The target is DinB, a damage-inducible protein from Actinomycetes. Its binding site combines helices bearing histidines and aromatic side chains with loops rich in tryptophan, glycine and aspartate.

The target's sequence is: MTQHPSQPDPVTTELLGWIQQATDRICRSTDGLTEAQVRTPAARSGWSIAGLVGHVHDSTWFWLHHVIAGNPMQFGEDDGWDNDPALPFPELVARLRDDTARGCAAVAALASTDAPGWWPEGAWGGYRQDTVLGVLVHLLNDNAAHTGHLDLAREAIDGGVWDYGIDGVRLPD

The starting design is a minibinder of 70 residues: SYLRPMMSFPERALLKRRFREVQARARRGEIDEDEMRELVAEILRDIPIRLSDAEFDQAFDEAMRYIRRR

All structures here are computer models, and every effect on binding is predicted from them rather than measured. Each mutant carries one or more swaps in the binder and is compared with the parent sequence, meaning the best design up to that point.

In the starting model, the binder's opening loop lays Y2, P5 and M6 against an aromatic patch that includes target F62, W63 and W124. Binder helix 1 runs past target W47, H55 and W81, while helix 3 reaches the target loops around D79 and W124.

What happens with S52T, in the binder loop before helix 3?

The swap is predicted to be harmful. Serine only grazes target G122 and G125, yet with threonine the binder cannot be placed reliably. The extra methyl group may disturb the loop, but such faint contacts do not explain the result.

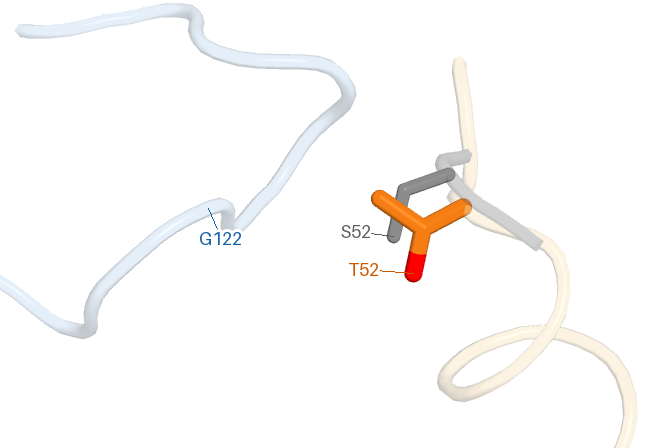
Binder swap S52T beside target G122, with the old side chain gray, the new one orange and the target's residues blue. In every panel, a dashed line is a polar contact in that particular model; the text goes by what most predictions agree on, which may be fewer bonds.

How does R50H, in the same loop, fare?

It is predicted to be harmless but no help, so the parent sequence stays. Arginine rests against target G125, and their backbones share a hydrogen bond. Histidine keeps the contact without the bond, while binder P5 gains a contact with target W124. That backbone bond appears dispensable.

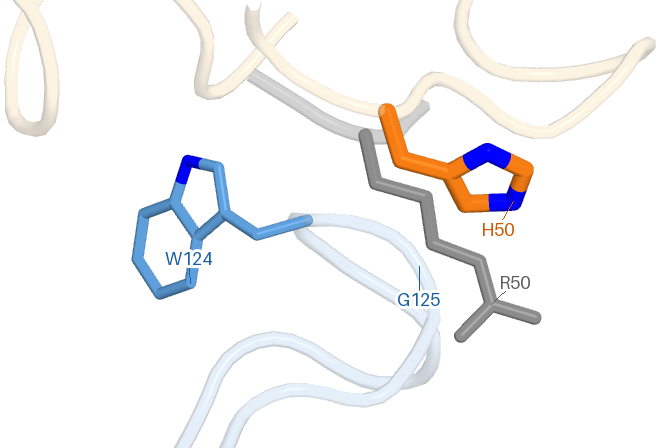
Binder swap R50H with target W124 and G125.

What does P10L/Y66K do, with one swap in helix 1 and one in helix 3?

The pair is predicted to destabilize the complex. In the parent sequence, P10 sits against target W47 and H149, and Y66 against target D79 and W81. The mutant has no dependable bound structure. Losing either the compact proline or the aromatic ring could matter, and their effects cannot be separated.

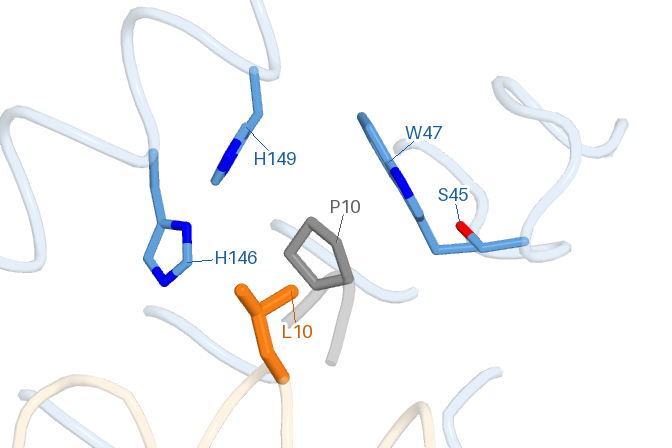
Binder swap P10L, overlaid on the parent's pose, with target S45, W47, H146 and H149.

And R12N/A63L, in those same two helices?

This mutant is predicted to bind less well. Binder R12 donates hydrogen bonds to target H55 and the backbone of G80, whereas A63 only brushes target W81. Asparagine may be too short to reach arginine's partners, or leucine may crowd the tryptophan, but the mutant's placement is too uncertain to tell.

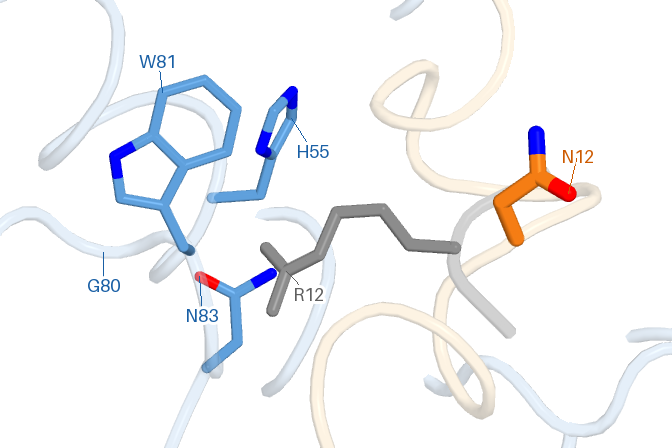
Binder swap R12N with target H55, G80, W81 and N83.

What comes of reversing a charge in helix 3 with R65E?

Predicted binding is about the same, and the swap is not kept. Arginine lies at the fringe of the target's acidic E77, D78 and D79, and glutamate finds no lasting partner. Binder R4 also loses its hydrogen bond to target G80, and Y66 its contact with target D79. Position 65 is probably peripheral enough for a negative side chain to turn away from the acids.

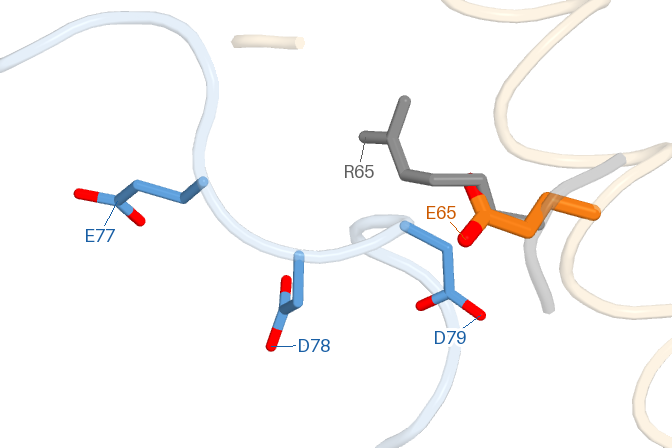
Binder swap R65E with target E77, D78 and D79.

How does the larger ring of Y66W fare in helix 3?

The prediction is neutral, leaving the parent sequence in place. Tyrosine touches target D79 and W81, and tryptophan retains only W81. Binder P5 picks up target W124, while R4 loses its bond to target G80 and E62 its contact with target D79. Ring contact with W81 may be the more useful part of this position's job.

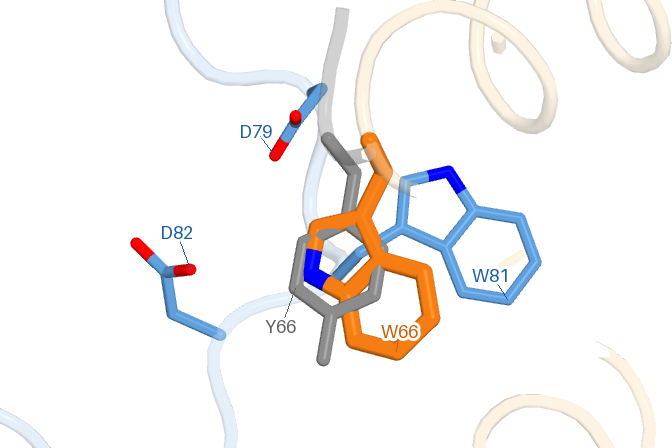
Binder swap Y66W with target D79, W81 and D82.

What if two loop arginines are replaced, as in R50Y/R69Q?

Together the swaps are predicted to be harmless, though neither is carried forward. Tyrosine stays against target G125 without the backbone bond, and glutamine gives up R69's salt bridges to target D79 and D82. Binder P5 gains target W124, but the hydrogen bonds from R4 to target G80 and from E55 to target G125 disappear, as does Y66's contact with D79. Salt bridges near solvent often contribute little because water competes for the charges, which may be the case here.

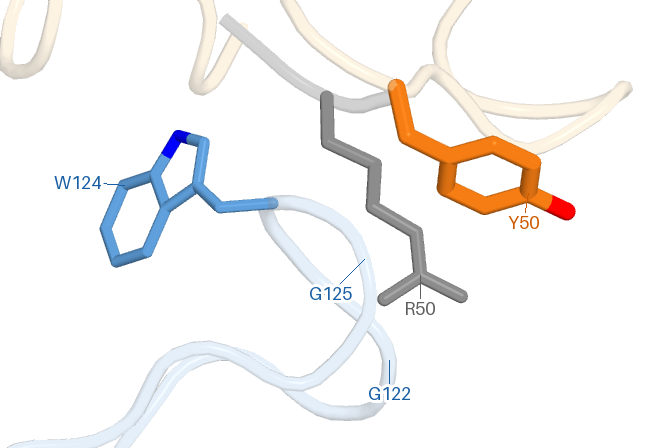
Binder swap R50Y with target G122, W124 and G125.

What is the effect of F9I, early in helix 1?

It is predicted to destabilize the complex. Phenylalanine lies against target W47, G51, L52 and H55, and with isoleucine no convincing arrangement emerges. Being hydrophobic is evidently not enough. Isoleucine branches right next to the backbone, a shape that may fit poorly where the two proteins come close.

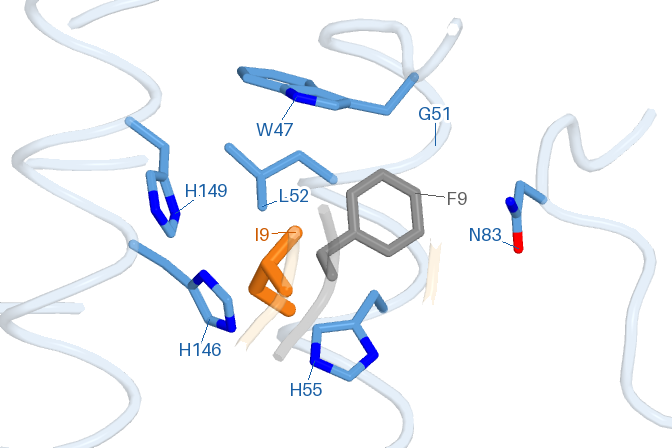
Binder swap F9I, overlaid on the parent's pose, with target residues including W47, G51, L52 and H55.

How about F9L/Y66K?

The combination is predicted to be harmful. It removes the ring that meets target W47 and H55 along with the one that meets target W81, and the new contacts cannot be modelled with confidence. Leucine's branched bulk may be awkward at position 9. Y66K has now appeared in two unfavorable pairs, however, so lysine is also a suspect.

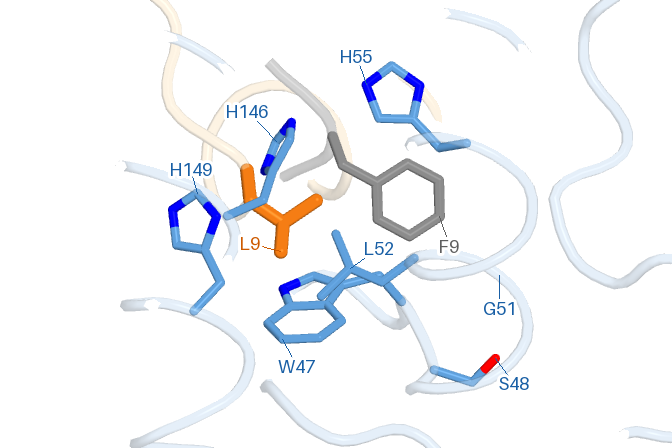
Binder swap F9L, overlaid on the parent's pose, with target residues including W47, L52, H55 and H146.

What does M6V do in the opening loop?

Binding is predicted to weaken. Methionine extends among target W63, W124, Y127 and H138, while the valine mutant has no well-defined position on the target. A long, flexible side chain with a polarizable sulfur suits a cluster of rings, and short, branched valine probably cannot fill the same space.

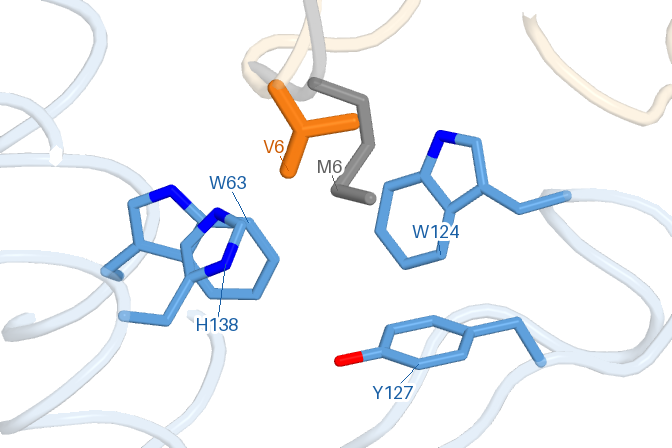
Binder swap M6V, overlaid on the parent's pose, with target W63, W124, Y127 and H138.

Where does A63V, in helix 3, leave the design?

The swap is predicted to be harmless, with no gain to carry forward. Valine turns alanine's glancing touch on target W81 into a steady contact. Binder R69 adds a salt bridge to target D78, and R4 loses its bond to target G80. There seems to be room for a slightly larger side chain here, but little reward for it.

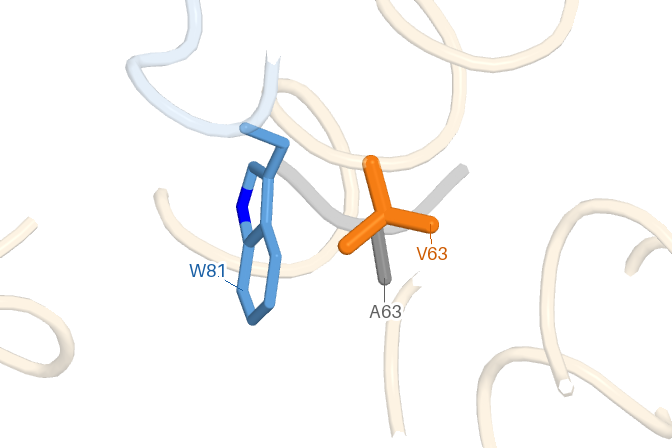
Binder swap A63V with target W81.

What happens when the first residue and helix 1 change together in S1T/R12N?

These swaps are predicted to destabilize the complex. Serine only skims target F75, while arginine supplies the hydrogen bonds to target H55 and G80. The mutant yields no trustworthy bound model. A second setback involving R12N suggests that asparagine is a poor fit, although it is never tested alone and threonine may contribute.

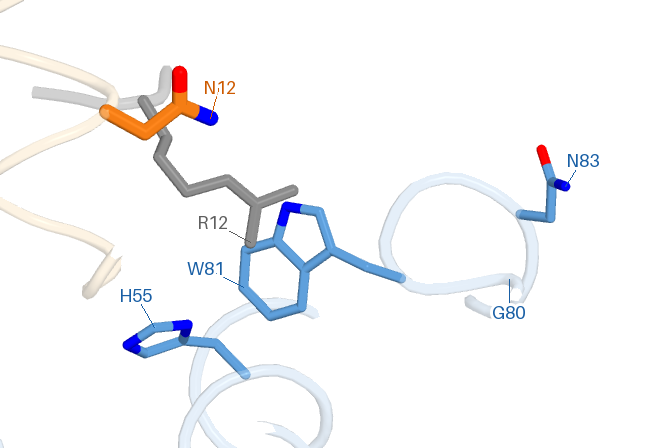
Binder swap R12N, from S1T/R12N, with target H55, G80, W81 and N83.

How does A13H/E62S, in helices 1 and 3, turn out?

It is predicted to be harmful. Binder A13 nestles against target S45 and W47, and E62 lies against target D79. Where their replacements sit is unresolved. Histidine may be too large for a space that suits a methyl group, though shortening E62 could also carry a cost.

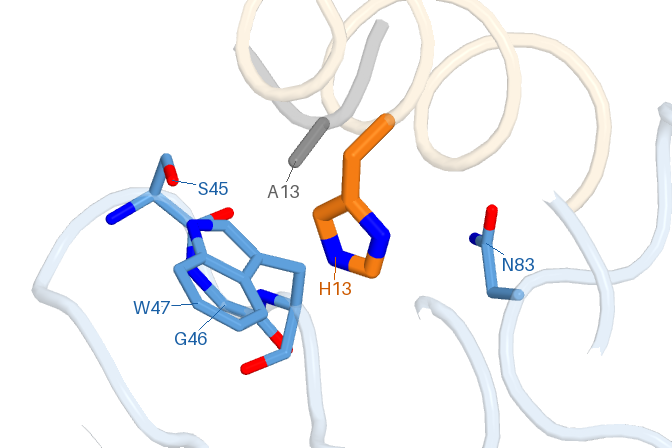
Binder swap A13H with target S45, G46, W47 and N83.

What about F9A/Y66F?

This pair is predicted to be helpful, and the mutant becomes the parent sequence. Alanine keeps target L52 and H55 while letting go of W47 and G51. F66 touches target D79 and W81 as tyrosine does. Binder M7 gains a backbone hydrogen bond to target H55 and A13 a contact with target G46, while R69 loses its salt bridge to target D82.

A small residue at position 9 may let the neighboring backbone settle against the target in a way that isoleucine and leucine would not. Neither swap is tested alone, so the credit belongs to the pair.

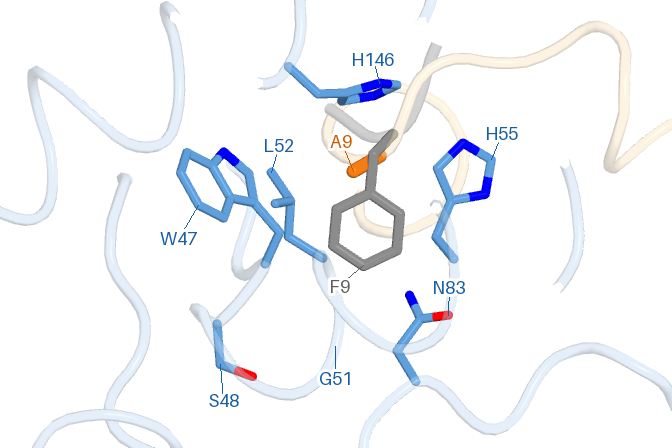
Binder swap F9A with target residues including W47, G51, L52 and H55.

What does P5F do in the opening loop?

It is predicted to stabilize the complex greatly and joins the parent sequence. Proline reaches only target F62 and W63. Phenylalanine keeps both and extends to D58, S59 and M73, probably filling a largely hydrophobic hollow that proline leaves partly empty.

Elsewhere, binder R69 regains its salt bridge to target D82. The hydrogen bonds from R4 to target G80 and from R12 to target H55 are lost, along with Q58's contact with target F75. Burying the new ring appears to outweigh these losses comfortably.

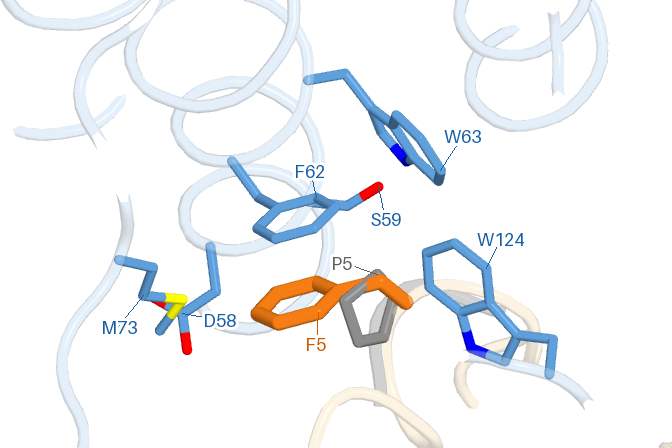
Binder swap P5F with target D58, S59, F62, W63, M73 and W124.

How does S1Q fare at the start of the chain?

It is predicted to be very harmful and is dropped. Serine hardly engages target F75 and D79, whereas glutamine leans on F75 and hydrogen-bonds to both the backbone and side chain of target D78. Meanwhile, binder Y2 loses target M73 and W118, and binder I49 loses target W124. The new polar bonds may pull the opening loop out of a more valuable hydrophobic fit.

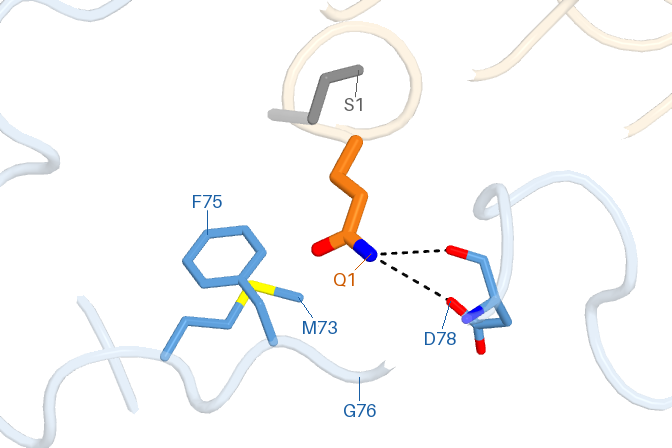
Binder swap S1Q with target M73, F75, G76 and D78.

What follows from R50K, in the loop before helix 3?

No real change in binding is predicted, and arginine stays. Lysine makes the same backbone hydrogen bond with target G125. Taken with the histidine and tyrosine mutants, this suggests that the side chain at position 50 matters little.

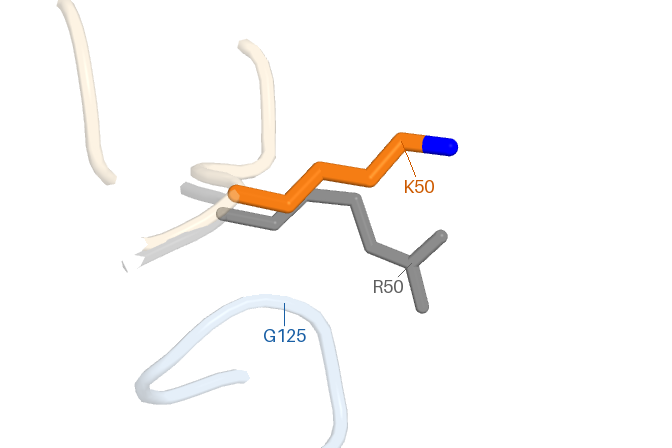
Binder swap R50K with target G125.

What does R12Y/F19L do within helix 1?

The pair is predicted to stabilize the complex, and both swaps are kept. In the current parent sequence, R12 has only faint contact with target H55 and W81. Tyrosine lies against both and hydrogen-bonds to the backbone of target G80, while L19 preserves phenylalanine's contact with W81. Binder R4 gains a contact with target D58, and K16 and E62 gain hydrogen bonds to W81, the former to its backbone. Binder A13 loses target G46, and R65 loses a bond to the backbone of target E77.

Tyrosine offers a broad ring and a far-reaching hydrogen bond donor, both of which asparagine lacks. That could explain the gain, but leucine's share is unknown.

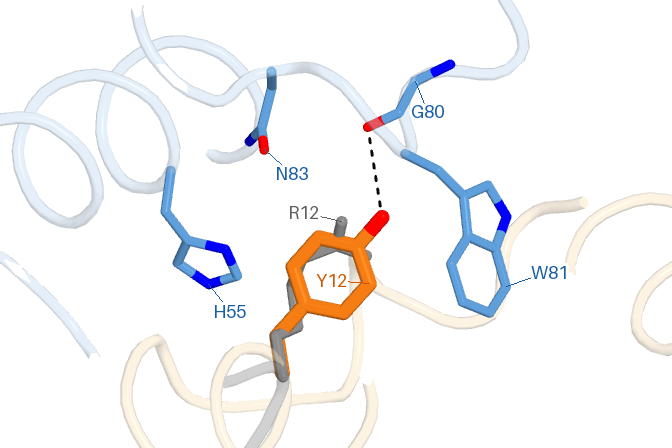
Binder swap R12Y with target H55, G80, W81 and N83.

The best design overall carries P5F/F9A/R12Y/F19L/Y66F. Its interface is modelled with confidence, and it is predicted to bind far better than the starting design.

Its sequence is: SYLRFMMSAPEYALLKRRLREVQARARRGEIDEDEMRELVAEILRDIPIRLSDAEFDQAFDEAMRFIRRR

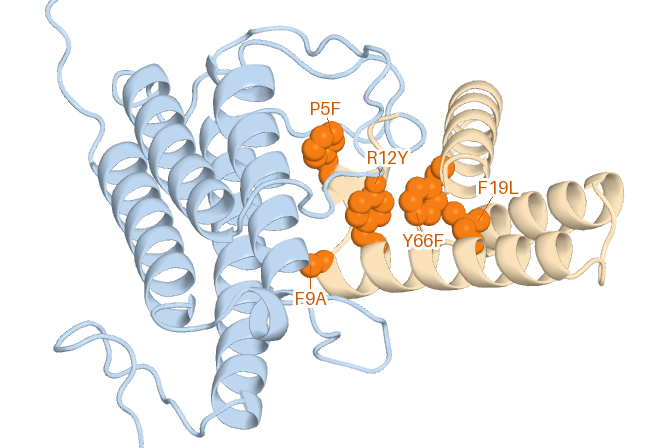
The whole final complex, with the target pale blue, the binder pale orange and the side chains that differ from the start as orange spheres.

What does this target want from a binder?

The predictions favor an opening loop that fills the aromatic patch around target F62, W63 and W124, using rings at binder positions 2 and 5 and a long, flexible methionine at 6. F5 is the one gain traced to a single swap, while the case for Y2 rests on its contacts. Along helix 1, they favor compact A9, P10 and A13 facing target L52, H55 and W47, and a tyrosine at 12 spanning target H55 and W81, although this evidence comes mostly from paired swaps. The favored design surrounds target W81 with the hydrophobic binder residues L15, L19 and F66, supported by hydrogen bonds from K16 and E62.

The predictions argue against glutamine at binder position 1, valine at 6, isoleucine at 9 and threonine at 52, and less directly against asparagine at 12 and lysine at 66. They are largely indifferent to the charge changes tried at 50, 65 and 69. Overall they favor a close fit against the target's rings over extra polar bonds at the rim of the site.